# Exploring a nanobody's interface with a KEOPS complex subunit

The target is a KEOPS complex subunit from the Asgard group, possibly a single domain of the protein.

Target sequence: MMELKIHLEFANADTAKRILQSIGPDNEPLPIGLSIDSQQTETSLQFSIDCARGIDSLRHTFEDLMGAIDLSLRTTQRLDSQKA

Starting nanobody, numbered sequentially along the chain: QVQLVETGGGLVQAGGSLRLSCAASGRTISKYFIAWFRQAPGTEREFVALINTDGVPVYADSVKGRFVISRDNDKNMAYLQMNSLKSEDTAIYYCGASDGTVVLILESWSNLEYWGQGTQVTVSS

Computed backbone of the complex, before any changes:
Amino acid sequence: MMELKIHLEFANADTAKRILQSIGPDNEPLPIGLSIDSQQTETSLQFSIDCARGIDSLRHTFEDLMGAIDLSLRTTQRLDSQKA
Amino acid sequence: QVQLVETGGGLVQAGGSLRLSCAASGRTISKYFIAWFRQAPGTEREFVALINTDGVPVYADSVKGRFVISRDNDKNMAYLQMNSLKSEDTAIYYCGASDGTVVLILESWSNLEYWGQGTQVTVSS
């Protein structure tokens, strides 16, 4: 069982909340042997990926998560610019 | 350009305390995340603590309740107060910094942009 703990620390809690909400739980189940837990604590987002599959599966999952977070960050920044 | 210099390392007895300082120059650190990592011989670099731009701290489980990270933006300094020191705390301690909206921290890695050269902390029994 491989475990990857990921911590994202944000400059403010509103950004952390928007990011977590935008990448929030998919109703589709993950494959057997793969789970992702997520938690927000104020300005922090914490993800824990547990993987009983191969290391390529863990890497792919990590890359997908980071990509989703990156997309959400770009979208949040665009909305903030439009409101200003 | 931000330059970081760690000071305050040294030899200390187990159970003792030590305060590390991270002096920044080149730019003010008010918009910067500041973090401490450490590395003992033969091991990977390990996350210790981070403080965000608003002063909110994050700690590795191994140091929670014993270490306190802080910042003084007026003096362009960050600090790591280390209490109840153990032999396993022996390491070179590095401060790192990055501006932006988010910092990624993994157990042995971070995307911080600037790093100091480190200060040695040795805890004797």

All structures and binding effects described here come from computer prediction, and none was measured.

## 1. T101L/V103A

This first mutant is predicted to be very harmful, and yields no reliable model of the complex. In the starting design, the nanobody's CDR3 residues T101 and V103 form main-chain hydrogen bonds with target A11 and E9, pairing the loop with a target strand. Alanine could still make such a bond, but threonine and valine favor an extended backbone, so losing them may loosen the pairing.

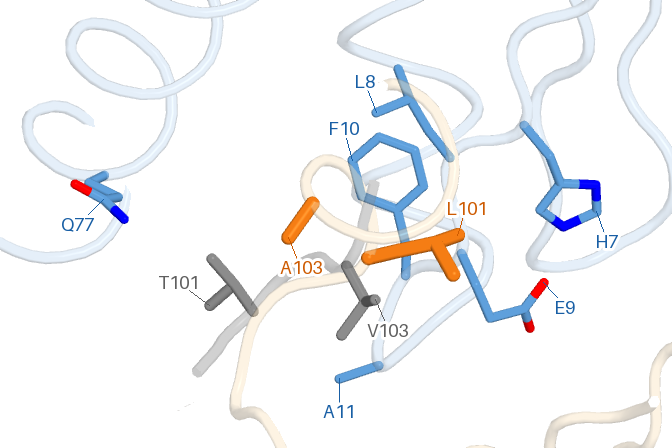
T101L/V103A laid onto the starting pose near target E9, F10 and A11, with old side chains gray, new ones orange and target residues blue. Only one of the repeated predictions is pictured each time, with dashes for its possible hydrogen bonds; the description keeps to bonds found in a majority of the models.

## 2. T101Y/L106F

The model finds these two CDR3 swaps harmful. Y101 gives up the main-chain bond to target A11, instead lying against L8, F10 and L73 and hydrogen-bonding to D70, while F106 meets target L4 in place of I6. The binder shifts, and its CDR2 residue N52 loses its hold on target E9 and T43. The bulky rings may win their new contacts at the expense of the original fit.

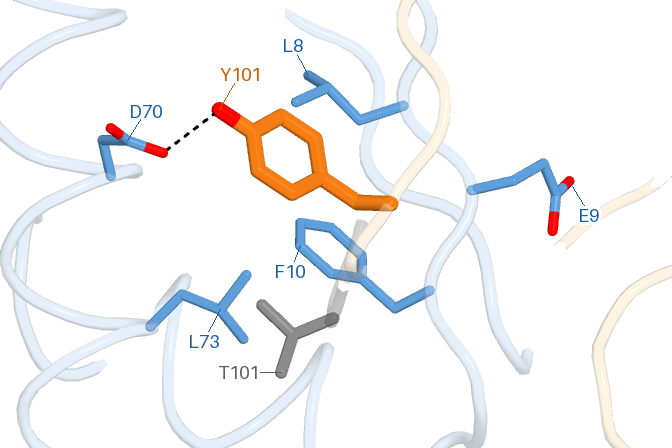
T101Y near target L8, F10, D70 and L73, with the old binder laid onto the new pose.

## 3. I105N/E113D

Changing these CDR3 positions is predicted to be severely harmful, leaving the binding mode unresolved. Binder I105 normally pairs its backbone with target H7 and also rests against that residue, whereas binder E113 has no lasting contact. The swap at 105 is therefore the likelier cause: polar asparagine offers less greasy surface to the histidine ring and is less suited to a strand.

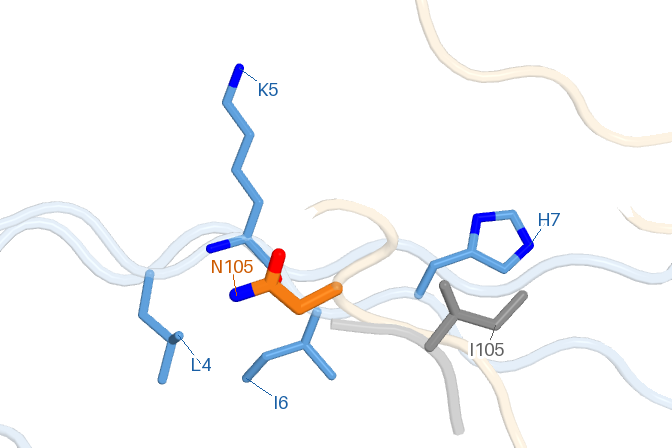
I105N laid onto the starting pose beside target K5, I6 and H7.

## 4. D54W/I105N

With a different partner swap, I105N again gives a mutant predicted to be very harmful. No dependable pose emerges. Binder D54, in CDR2, only grazes target A11, and a tryptophan might crowd that edge. The shared swap casts more suspicion on asparagine at 105, although neither mutant tests it alone.

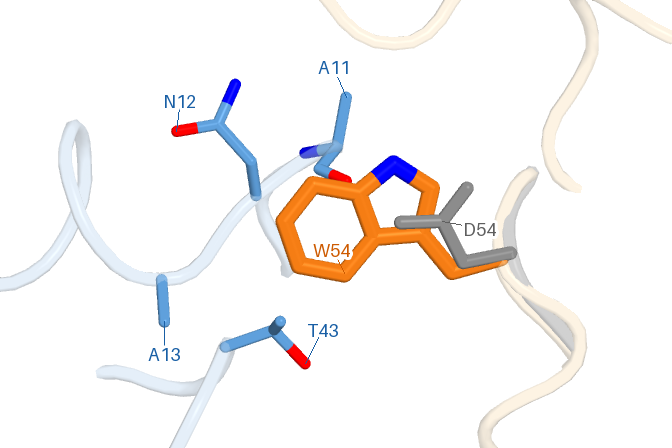
D54W laid onto the starting pose near target A11, N12 and T43.

## 5. L50S/N52V

Strongly harmful is the prediction for this CDR2 pair, which cannot be placed on the target with confidence. Binder L50 originally leans on target E9, and binder N52 hydrogen-bonds to E9, T43 and the backbone of F10. Serine supplies little of leucine's nonpolar bulk, and valine's side chain cannot form hydrogen bonds. Either change could undermine this patch.

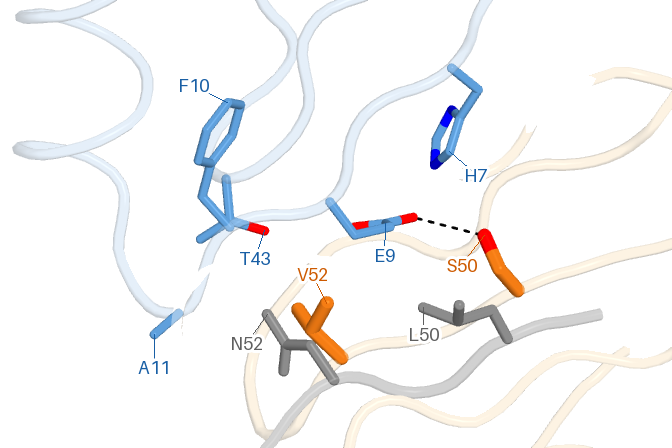
L50S/N52V near target E9, F10 and T43.

## 6. V58T/I105D

This combination is also predicted to be highly harmful, with no trustworthy complex. In the starting design, CDR2 residue V58 touches target H7 and E9. Threonine keeps valine's shape, so that is the milder swap. Aspartate at binder 105 replaces the hydrocarbon covering H7 with a negative charge not far from target E9, which seems the more probable problem.

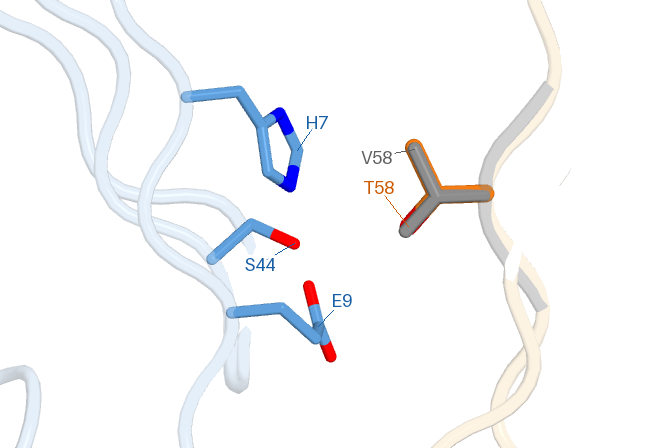
V58T laid onto the starting pose near target H7, E9 and S44.

## 7. L50P/V102I

The calculations mark this mutant as very harmful and settle on no clear pose. Binder V102, in CDR3, fits against a hydrophobic patch of target L8, F10 and L73, and isoleucine adds just one carbon. Proline at binder 50 is more drastic. It removes the leucine next to target E9 and lacks a backbone NH, so it may distort the strand that leads into CDR2.

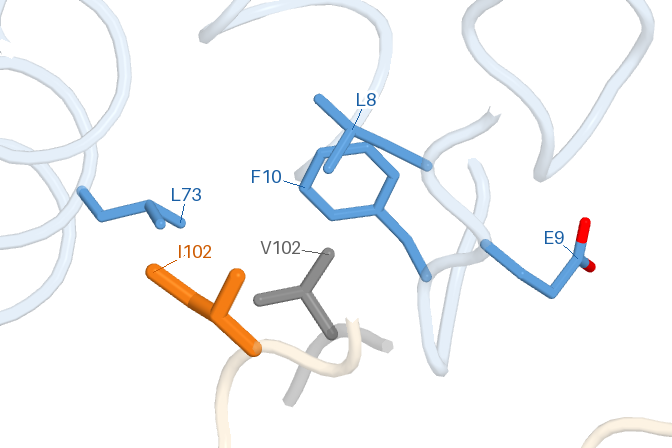
V102I laid onto the starting pose against target L8, F10 and L73.

## 8. L50Y/V58H

Putting rings at both CDR2 positions is predicted to be very harmful. The starting binder's L50 and V58 both lie against target E9, with V58 also reaching H7. Tyrosine and histidine may be too bulky to share that space, but the modelled arrangement is too uncertain to show a specific clash.

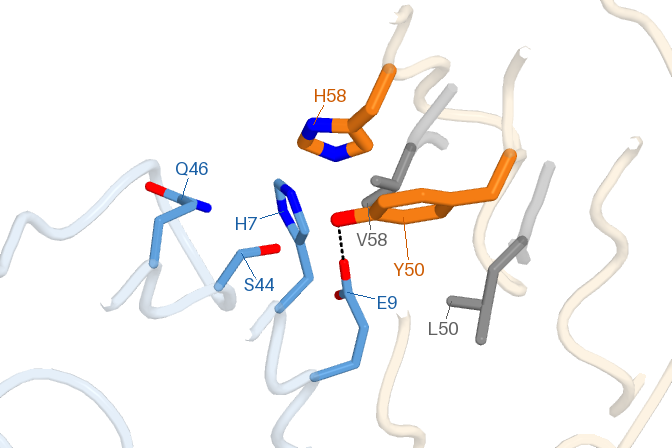
L50Y/V58H near target H7, E9, S44 and Q46.

## 9. T101Y/V103E

For these CDR3 swaps the forecast is again severely harmful, without a credible pose. Both alter binder residues whose backbones bond to the target, at A11 and E9. T101Y still allowed a complex in mutant 2, which points toward V103E or the combination. A glutamate directly opposite target E9 could bring like charges together.

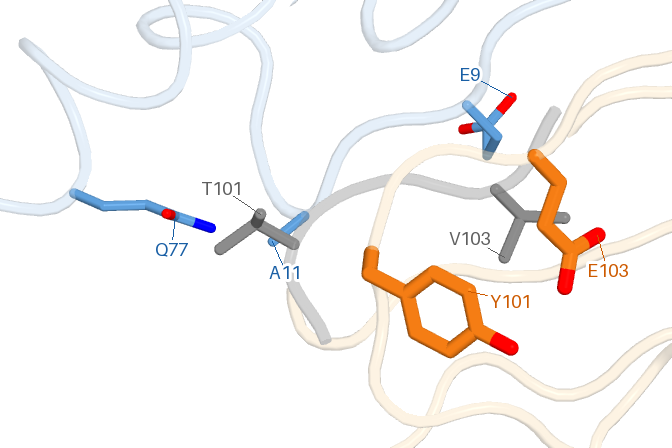
T101Y/V103E near target E9, A11 and Q77.

## 10. N52H/V58I

This CDR2 mutant is predicted to be harmful. Binder H52 preserves asparagine's hydrogen bonds to target E9, T43 and the F10 backbone, and adds packing against A11 and T43. However, I58 no longer reaches target H7, and both position 52 and the binder's CDR1 residue F33 stop packing against E9. The larger side chains may subtly spoil the fit, though the contacts give no decisive explanation.

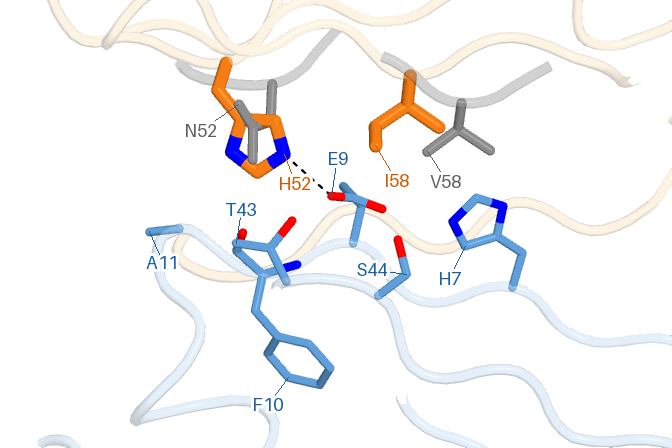
N52H/V58I near target H7, E9, F10, A11 and T43.

## 11. L104W/L106I

Together, these CDR3 swaps are predicted to be helpful. Binder L104 touched target L8 and M66, and tryptophan extends that reach to I6, I69 and L73. Binder I106 keeps the contact with target I6 and adds F62, while binder E107 now rests on L4.

Fuller coverage of the hydrophobic surface between the target's strand and helix may outweigh the loss of binder N52's contacts with E9 and V58's with H7. Neither swap can be credited separately. Both are carried forward, and this mutant becomes the best design so far.

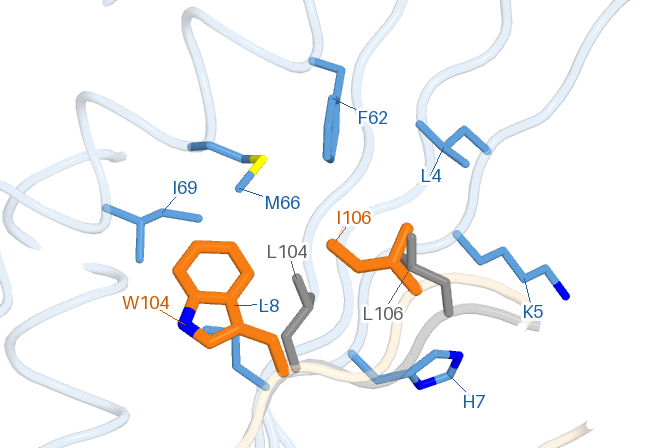
L104W/L106I among target L4, L8, F62, M66 and I69.

## 12. L50V/I105V

Relative to the updated design, this pair is predicted to be very harmful, and the complex becomes uncertain. Binder L50 was in contact with target E9, and I105 was bonded to the backbone of H7. Valine keeps both positions hydrophobic and suits a strand, so the size of the loss is surprising. Side-chain length may matter at one or both sites.

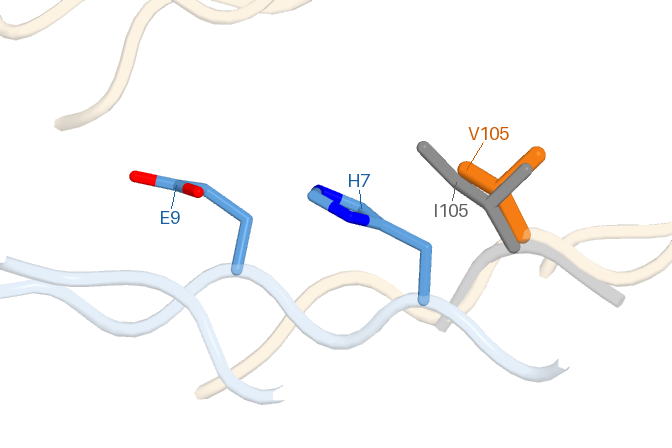
I105V near target H7 and E9.

## 13. V102I/I105Y

These CDR3 swaps are predicted to be harmless, performing about as well as the best design so far, and are not kept. Binder I102 still meets target F10 and L73 but loses L8. Y105 retains the main-chain bond to target H7 and packs against it too. Elsewhere, binder W109 gains target F62, while W104 lets go of I6 and I69 and E107 of L4. The gains and losses may cancel. Tolerance of V102I here also makes L50P the likelier culprit in mutant 7.

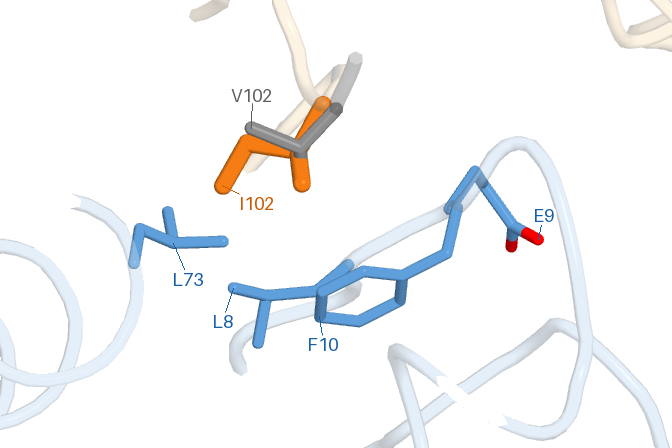
V102I against target L8, F10 and L73.

## 14. V102G/E107R

The prediction for this CDR3 mutant is strongly harmful, with no convincing placement on the target. Glycine removes the binder side chain that covered target L8, F10 and L73, and makes the loop more flexible. Arginine reverses the charge of binder E107, which sits against target L4 and next to the positive K5. Both changes are plausible liabilities.

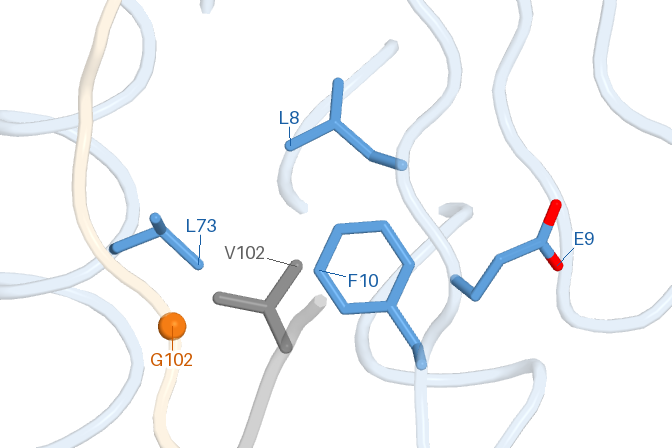
V102G laid onto the earlier design's pose near target L8, F10 and L73.

## 15. V58T/V103I

This mutant comes out as harmless in the predictions, with no clear gain, so the best design so far stands. Binder T58 stays against target E9 and adds a hydrogen bond to it, I103 keeps the main-chain pairing with E9, and binder E107 gains a bond to the K5 backbone. Extra hydrogen bonds may bring little when they replace bonds to water. The result also suggests that I105D was the main trouble in mutant 6.

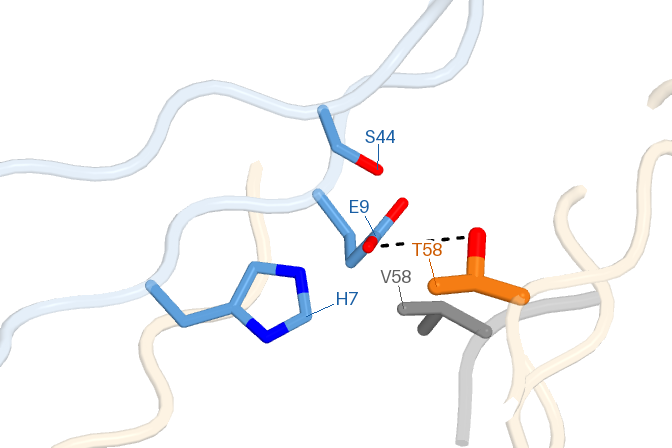
V58T near target H7, E9 and S44.

## 16. W104I/I105Y

Swapping these neighboring CDR3 residues is predicted to be helpful. Binder I104 keeps only target L8 from the broad patch that tryptophan covered, while Y105 maintains the backbone bond to target H7 and adds packing against it.

The contacts alone do not explain the gain. Isoleucine may favor the extended shape of the loop, and tyrosine offers a flat surface for the histidine. Since I105Y was part of a neutral pair in mutant 13, it cannot simply take the credit. Both swaps enter the best design so far.

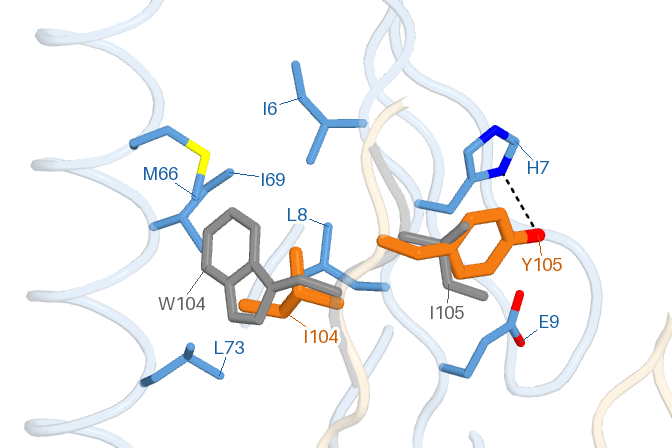
W104I/I105Y near target I6, H7, L8, M66, I69 and L73.

## 17. L50P/D54S

This CDR2 pair is predicted to be very harmful and is dropped. Binder S54 forms a hydrogen bond to the backbone of target A11, which aspartate only brushed, but P50 loses leucine's contact with E9. Every mutant that replaces L50 has fared badly, suggesting that its size and shape matter, although it was never changed alone.

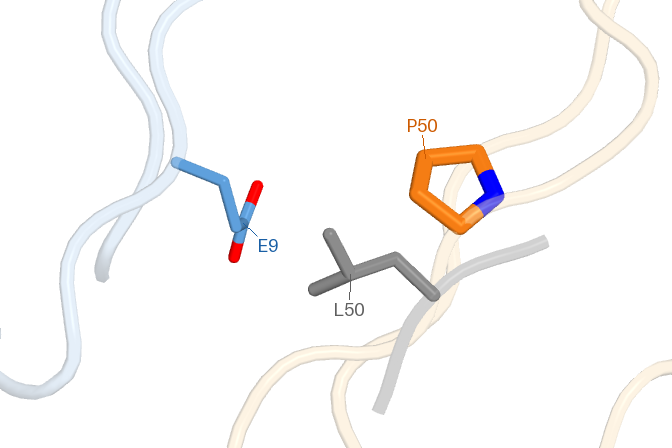
L50P beside target E9.

## What this target wants from a binder

The best design overall is mutant 16, which differs from the start by L104I/I105Y/L106I. It is predicted to bind far better than the starting nanobody, and its interface is modelled with confidence.

Final sequence: QVQLVETGGGLVQAGGSLRLSCAASGRTISKYFIAWFRQAPGTEREFVALINTDGVPVYADSVKGRFVISRDNDKNMAYLQMNSLKSEDTAIYYCGASDGTVVIYIESWSNLEYWGQGTQVTVSS

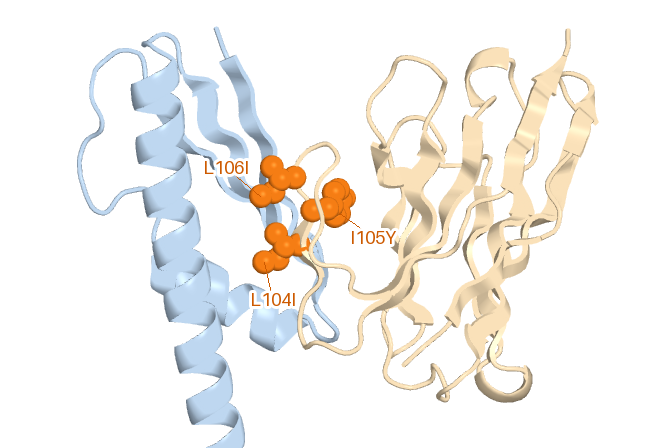
The final complex, with the target pale blue, the binder pale orange and the side chains that differ from the start as orange spheres.

The predictions favor a CDR3 that runs alongside the target's strand, with the backbones of binder 103 and 105 bonded to target E9 and H7. Valine or isoleucine suits 103. Tyrosine, or the original isoleucine, suits 105, where it can lie against H7.

The alternating binder positions call for hydrophobic side chains. In the final design, V102 covers target L8, F10 and L73, I104 meets L8, and I106 spans L4, I6, F62 and M66, with E107 also against L4. Fit appears to count for more than size, since the best design does without tryptophan at 104.

Around target E9 to A11, the predictions favor keeping binder F33, L50, a compact valine or threonine at 58, and N52, which ends up bonded to the backbones of F10 and A11.

Because the swaps came in pairs, the cautions are inferences. The predictions argue against replacing binder L50 or T101, removing hydrogen bonding at 52, putting glycine at 102, using alanine or glutamate at 103, and placing short polar or acidic side chains at 105.